# Side-chain substitutions in a minibinder against a GYD domain-containing protein

The target is a GYD domain-containing protein.

Target sequence: MPHYLIEFTDDEPDRIIRASNIKAESREGFDVYVAYGPSRQELVIFTGAHVRSVKETVIPRKKPDATEN

Starting binder: MNVDENNPKDLERFFKEVMRLLPKTKFSKEMKDAVDRDLRASFRSFLKDPKSARSRRKFYLTLRDTYRKVAAAIAAQ

A model of the two together, with the target as the first chain:
């Protein structure tokens, strides 16, 4: 399952999440990015206003679980 | 709500008001959690440099845009 590097517009640390796919969607009037698991289950949502970039990445490093506070 | 973008205390009050209203929406739990988390991140970023006009402007716009969506959702209920 691929990893995605998420860079934020704020000074928040970059996050790496493991997901089958990340889609840009519109929900409740918000532009959002939704990360999906292998069974198309929603793993995490980010608001688009806070995301600078989403890039698929190859991870030689420790896999952080950055999806929870 | 009457907010002066150039007053950091007004921005803090605005943040608290949006956070108070968010759980009153019928948004899904996942959306409420995402908005909550991202607003809190924006607040932390603002607190690092509250005297910067750019920092205040960025936070104000985030709050205003979120507030409009939250308030509209509540009004439609």
């Amino acid at each position: 399952m691929p990893h995605y590097l998420i860079e934020f517009t704020d000074d928040e640390p970059d996050r790496i999440i493991r997901a089958s796919n990340i889609k840009a969607e519109s929900r409740e009037g918000f532009d959002v990015y939704v990360a999906y698991g292998p069974s198309r289950q929603e793993l995490v949502i980010f608001t688009g206003a806070h995301v600078r970039s989403v890039k698929e990445t190859v991870i030689p490093r420790k896999k952080p679980d950055a999806t929870e506070n | 709500m009457n907010v002066d973008e150039n007053n950091p205390k007004d921005l803090e009050r605005f943040f608290k008001e949006v956070m108070r209203l968010l759980p009153k929406t019928k948004f899904s739990k996942e959306m409420k959690d995402a908005v909550d988390r991202d607003l809190r991140a924006s607040f932390r970023s603002f607190l690092k440099d509250p005297k910067s006009a750019r920092s205040r402007r960025k936070f104000y716009l985030t709050l205003r845009d979120t507030y409009r969506k939250v308030a509209a959702a509540i009004a439609a209920q």

The structures and binding effects described here, however plausible, are computed rather than measured.

Design 1. The binder takes V to E at position 35, and predicted affinity falls far below that of the starting design, which remains the current lead. V35, in the binder's second helix, rests against target F30. With glutamate, no reliable bound arrangement emerges, probably because burying a carboxylate against an aromatic ring is costly.

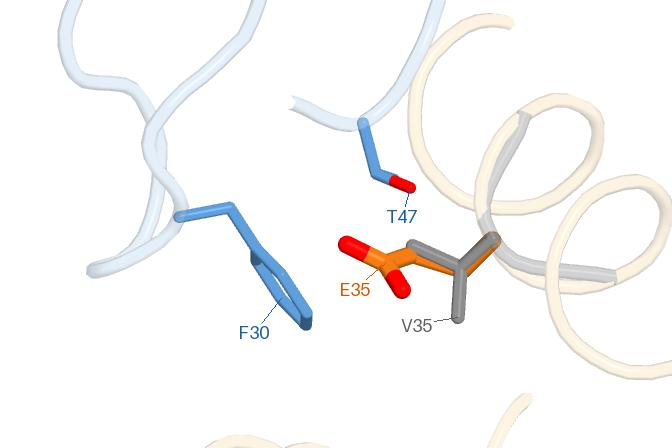
V to E at position 35, overlaid on the earlier pose, with the old side chain gray, the new one orange, and target F30 and T47 blue. The close-ups each come from a single predicted structure, whose polar contacts are dashed; the text follows the consensus of the predictions, so the two can differ.

Design 2. With K to Y at position 58, the binder is predicted to bind less readily. K58, in the third helix, hydrogen-bonds to target T9 and forms a salt bridge with target D10. Tyrosine still touches T9 and bonds to the backbone of target A49, but this apparently does not repay the loss of the charge pair.

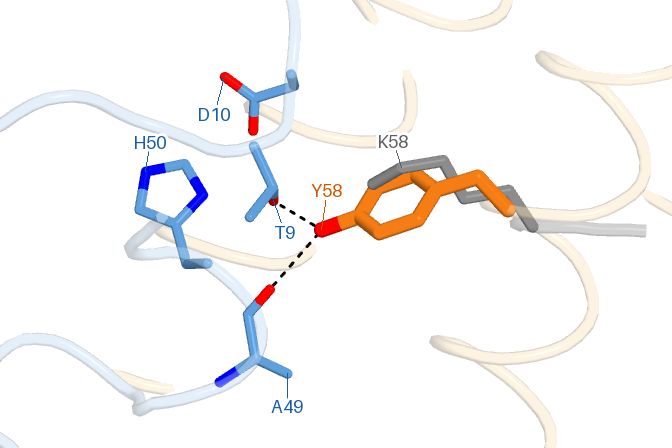
K to Y at position 58, with target T9, D10, A49 and H50.

Design 3. Modelled engagement of the target wanes with E to Y at position 30. Binder E30, in the second helix, lies near the like charge of target E42. Tyrosine removes that repulsion, contacts target E42, V44 and I45, and bonds to the backbone of the latter two. However, binder M31 and A34 both lose contact with I45, suggesting that the large ring gains its place at its neighbours' expense.

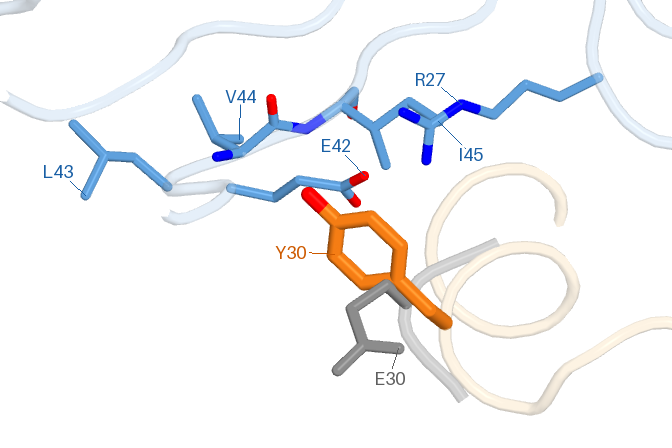
E to Y at position 30, with target E42, V44 and I45.

Design 4. Incorporating M to D at position 31 is expected to reduce affinity sharply. The methionine extends from the second helix across target R27, F30, V32 and I45, a largely nonpolar patch. Aspartate is short and charged, presumably a poor match for that surface, and the variant cannot be placed on the target with confidence.

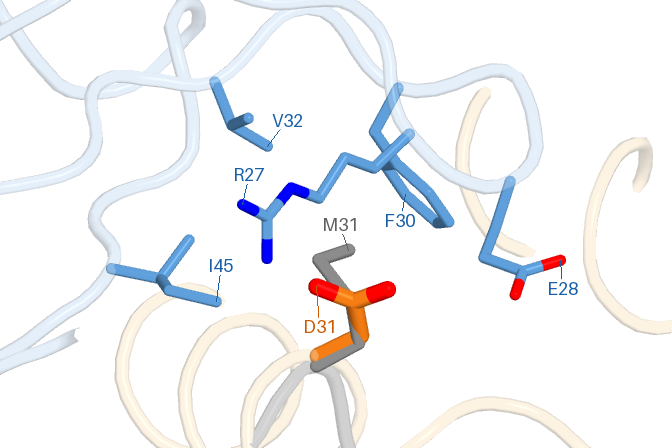
M to D at position 31, overlaid on the earlier pose, with target R27, F30, V32 and I45.

Design 5. For A to S at position 34, the predicted verdict is a large loss. A34, in the second helix, sits against target I45. Serine instead touches target F46 and hydrogen-bonds to target T47, while binder R37 and D38 lose their bonds to the target backbone. The added hydroxyl seems to unsettle a closely fitted region.

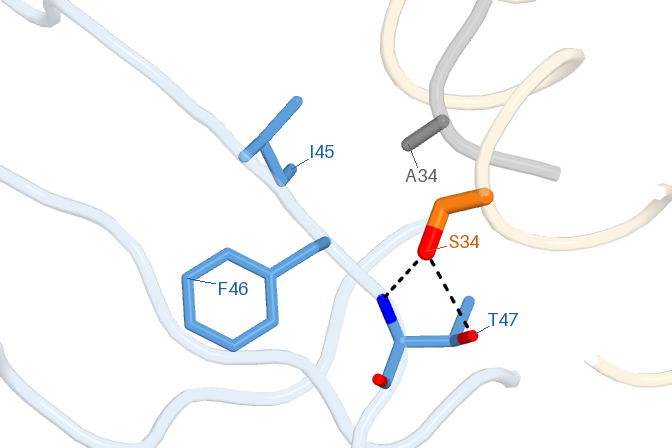
A to S at position 34, with target I45, F46 and T47.

Design 6. With R to F at position 37, predicted affinity rises above that of the current lead. The arginine, in the second helix, touches target F46 and bonds to the backbone of target I45, but lies near the positive target R15. Phenylalanine meets target F8 and E12, and binder A34 gains contact with F46. Aromatic packing and relief of repulsion may both help in this setting. F37 is carried forward.

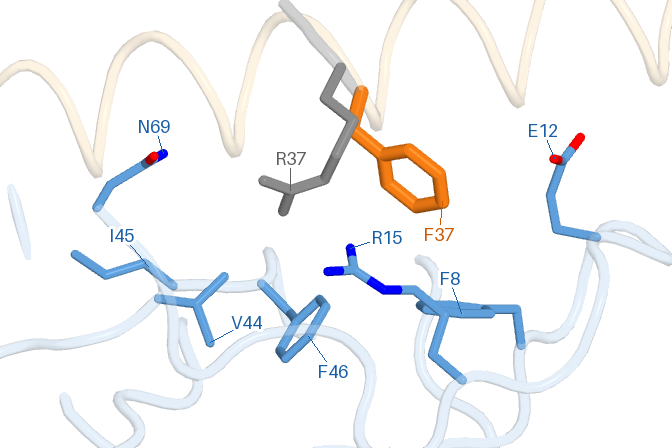
R to F at position 37, with target F8, E12, R15, I45 and F46.

Design 7. The binder takes V to W at position 35, and computed affinity decreases greatly relative to the current lead. Valine's contact with target F30 gives way to a complex with no dependable geometry. Tryptophan is hydrophobic but much larger, so this site probably restricts size as well as charge.

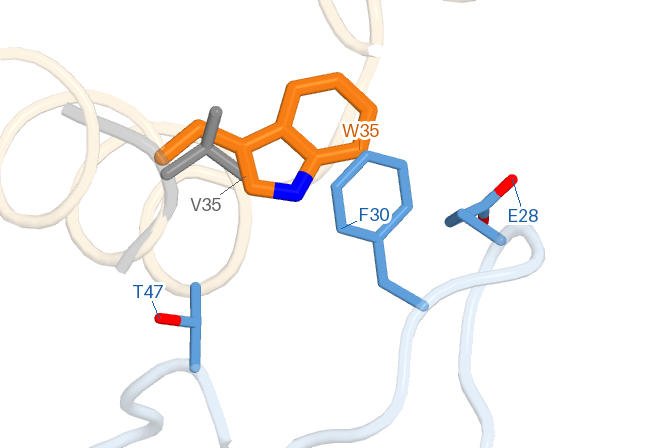
V to W at position 35, with target E28, F30 and T47.

Design 8. Given R to H at position 44, the binder is expected to bind far less readily. R44, further along the second helix, forms a salt bridge with target E12, which histidine only grazes. Being shorter and mostly neutral, histidine likely lacks both the reach and the charge for this pairing.

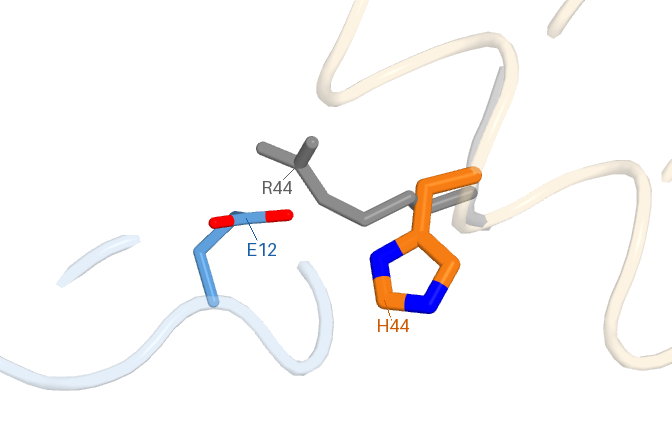
R to H at position 44, with target E12.

Design 9. Predicted engagement weakens markedly with M to V at position 31. In the current lead, methionine spans target R27, E28, F30, V32 and I45, whereas valine reaches only E28 and F30. Nonpolar character alone appears insufficient, and covering this patch seems to require a long, flexible side chain.

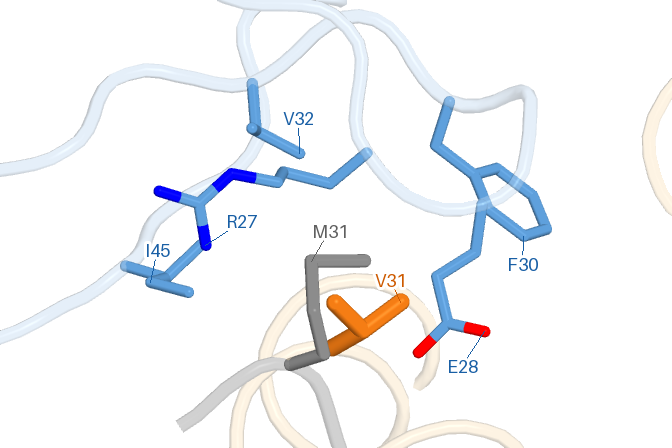
M to V at position 31, with target R27, E28, F30, V32 and I45.

Design 10. Incorporating A to D at position 41 is predicted to reduce affinity severely. A41, in the second helix, lies against target E12, and the aspartate variant yields no trustworthy binding mode. A plausible cause is repulsion from the acidic target loop that carries D10, D11 and E12.

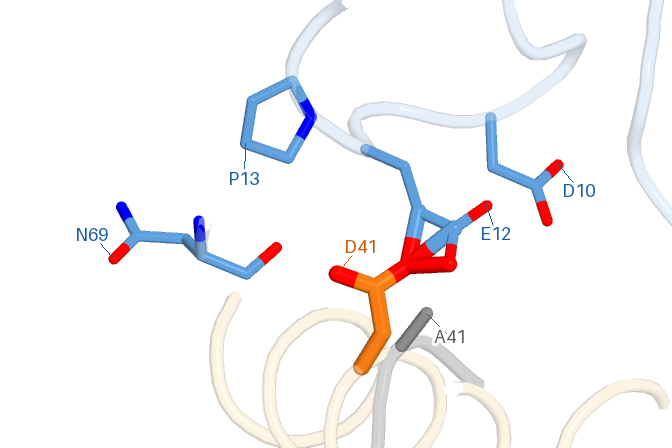
A to D at position 41, with target D10, E12 and P13.

Design 11. For A to V at position 41, the computed verdict is a loss. Valine keeps alanine's contact with target E12 and adds no other, while binder F37 loses its own contact with E12. Branching close to the backbone may crowd this spot, and it also tends to suit a helix less well.

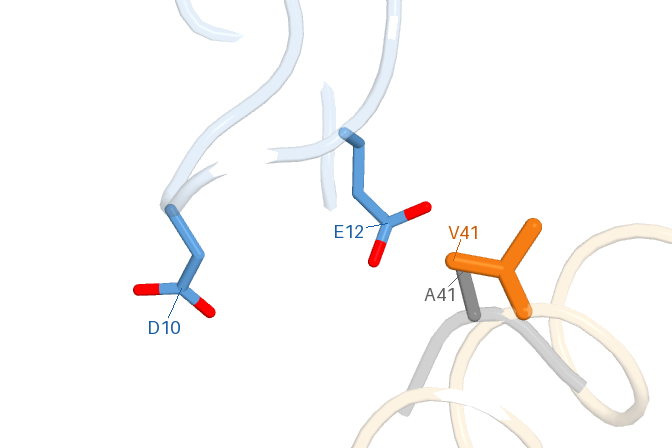
A to V at position 41, with target D10 and E12.

Design 12. With E to S at position 30, predicted affinity sinks below that of the current lead. Serine replaces the repulsion from target E42 with a hydrogen bond and still touches target I45. Elsewhere, binder A34 parts from target F46, and binder F37 from target E12. Those losses may outweigh the local benefit, so removing the charge is not enough in itself.

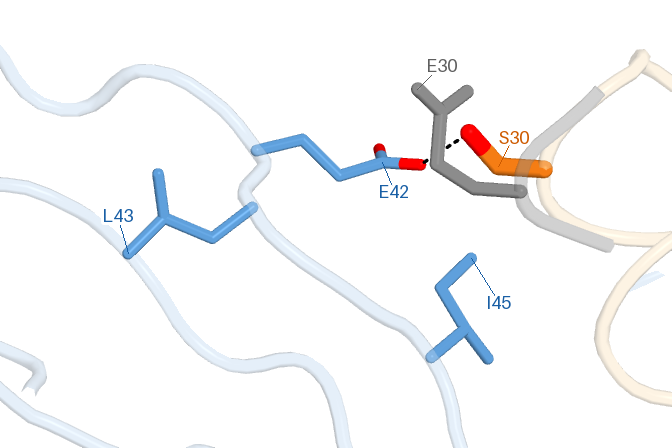
E to S at position 30, with target E42, L43 and I45.

Design 13. The binder takes S to D at position 42, and modelled affinity drops steeply. In the current lead, this second-helix serine only brushes target D10. Aspartate contacts and hydrogen-bonds to target H50, but binder D38 stops packing against that ring. Competition for H50 and an added negative charge near D10 are possible causes.

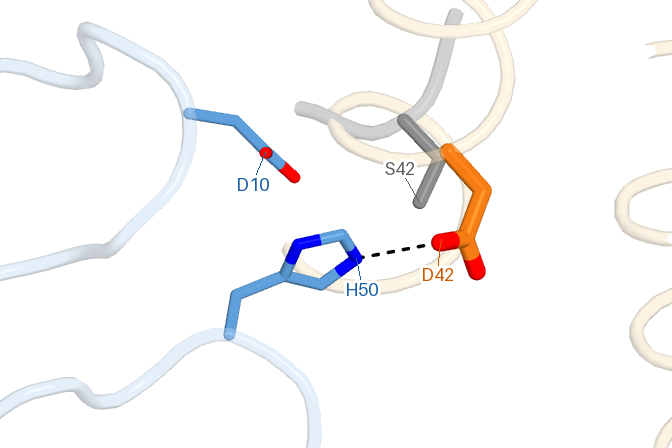
S to D at position 42, with target D10 and H50.

Design 14. With S to H at position 42, the binder is predicted to bind much less readily. Histidine, like serine, scarcely meets target D10. Binder D38 loses its hydrogen bond to target H50, and binder F37 its contact with target E12. These changes do not fully explain so large an effect, though both substitutions here suggest a preference for a small residue.

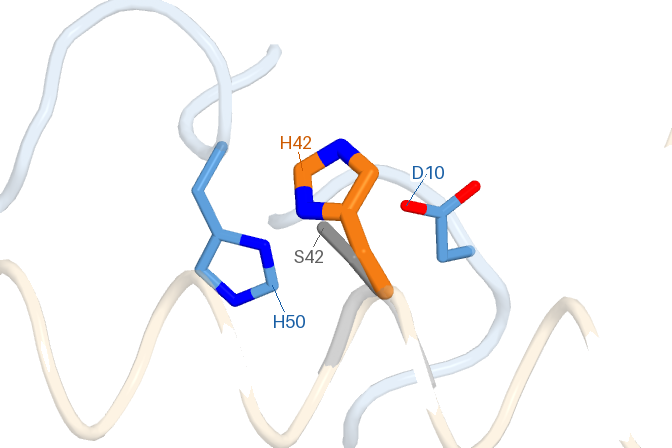
S to H at position 42, with target D10 and H50.

Design 15. Computed engagement falls away sharply with A to N at position 34. In the current lead, the alanine methyl group nestles against target I45 and F46. With asparagine, the binder's placement becomes uncertain. As with serine, a larger and more polar group seems ill suited to this close approach to the target strand.

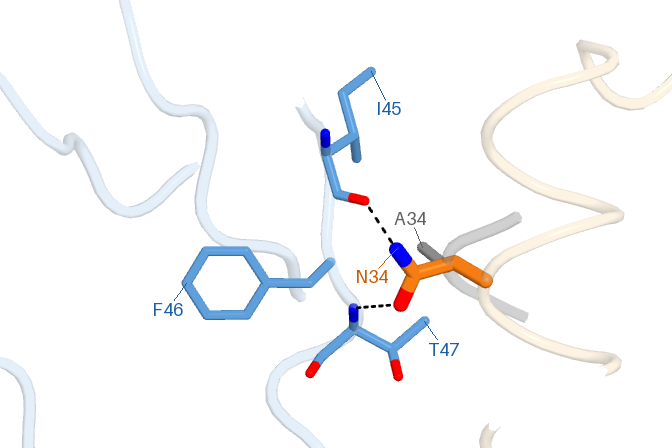
A to N at position 34, with target I45, F46 and T47.

Design 16. Incorporating D to A at position 38 is expected to boost affinity. The aspartate, in the second helix, touches and hydrogen-bonds to target T47 and H50. Alanine keeps only the packing against H50, while binder F37 gains contact with target F46. The lost bonds may not have repaid the cost of stripping water from a carboxylate, and alanine also favors a helix. A38 joins F37 in the current lead.

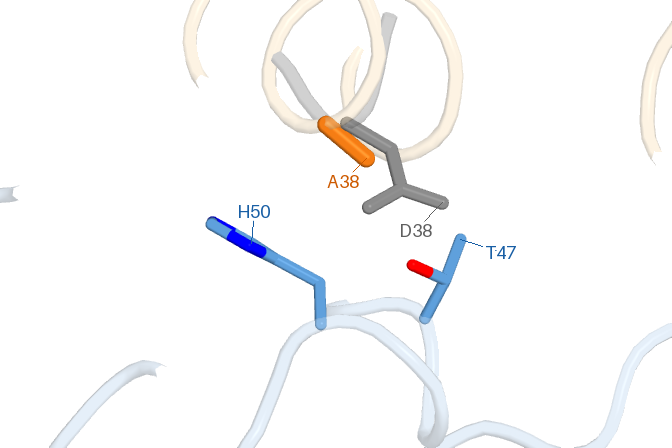
D to A at position 38, with target T47 and H50.

Design 17. For A to L at position 41, the predicted verdict is neutral. Leucine extends alanine's contact with target E12 to target D10 and H50, and binder S45 gains a hydrogen bond to D10. Covering such polar groups with a hydrocarbon side chain may cost about as much as it returns. The current lead keeps A41.

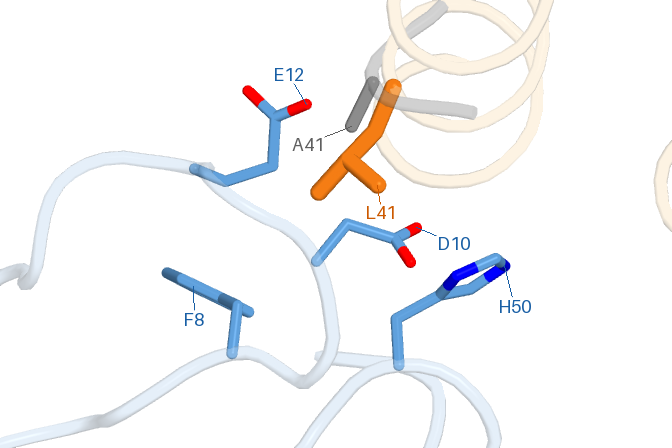
A to L at position 41, with target D10, E12 and H50.

Design 18. With E to L at position 30, modelled affinity climbs above that of the current lead. Leucine removes the like-charge pairing with target E42 and lies against target E42, L43 and I45. Unlike tyrosine and serine, which were tried in earlier backgrounds, it leaves its neighbours' packing intact, and this may explain the gain. Binder K69 loses a bond to the backbone of target G29. L30 is carried forward.

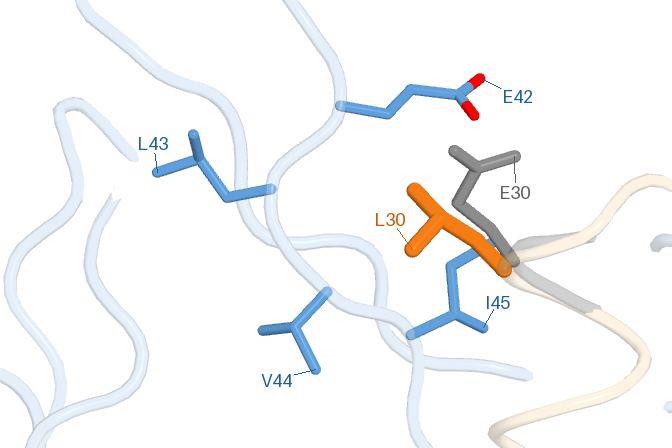
E to L at position 30, with target E42, L43 and I45.

Design 19. The binder takes F to R at position 37, and predicted affinity roughly matches that of the current lead. Phenylalanine here touches target F8, E12 and H50. The restored arginine touches target F46 and H50 and bonds to the backbone of target I45, again near target R15. Phenylalanine's earlier advantage thus appears to depend on its surroundings, which now include binder L30 and A38. F37 is retained.

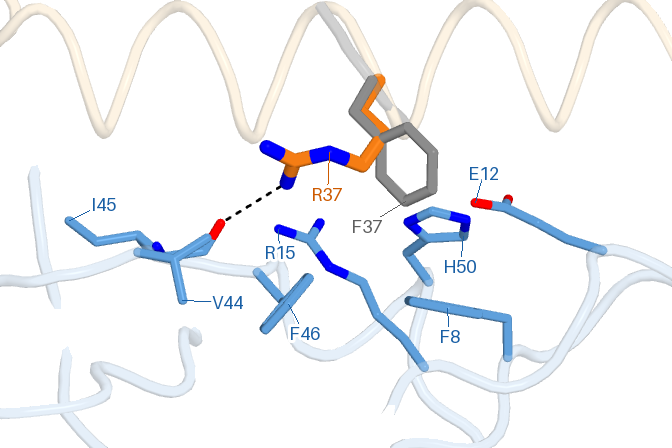
F to R at position 37, with target F8, E12, R15, I45, F46 and H50.

The best of the series is design 18, which combines E to L at position 30, R to F at position 37 and D to A at position 38. It is predicted to bind far better than the starting design, through a confidently modelled interface.

Final binder: MNVDENNPKDLERFFKEVMRLLPKTKFSKLMKDAVDFALRASFRSFLKDPKSARSRRKFYLTLRDTYRKVAAAIAAQ

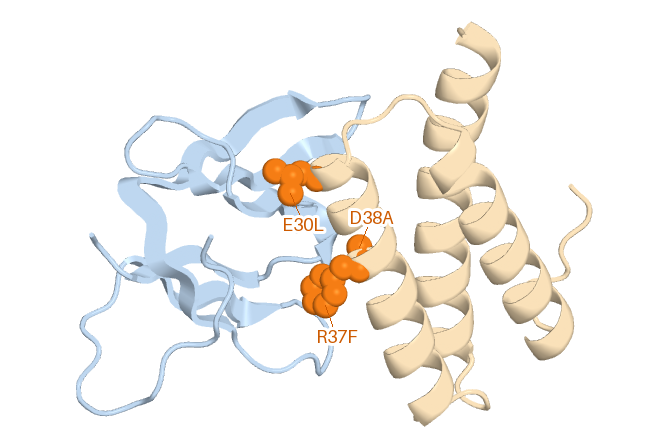
The whole final complex, with the target pale blue, the binder pale orange, and the side chains that differ from the start as orange spheres.

The predictions favor a binder whose second helix lays closely fitted nonpolar side chains over target F30, V32, I45 and F46. This calls for a long, flexible methionine at binder position 31, a small alanine at 34 and a compact valine at 35. Every replacement tried at these positions brings a large predicted loss. Binder F27, T66 and K69 also surround target F30, although their roles are untested.

Beside this core, the predictions favor leucine at position 30 and alanine at 38 over the original acidic residues, while position 37 accepts phenylalanine or arginine in the final setting. Facing the acidic target loop, they favor positive charge: binder R44 pairs with target E12, and the untested binder K48 with target D11. Lysine is also preferred to tyrosine at 58 in the starting design, though it makes no contact in the final complex. Alanine or leucine serves at 41, and serine is the best residue tried at 42.

The changes to avoid are acidic residues at binder positions 31, 35, 41 and 42, extra bulk at 34, 35 and 42, valine at 41, and shorter side chains at 31 and 44. Across the series, the predictions tend to favor a side chain that preserves its neighbours' packing over one that adds hydrogen bonds while disturbing it.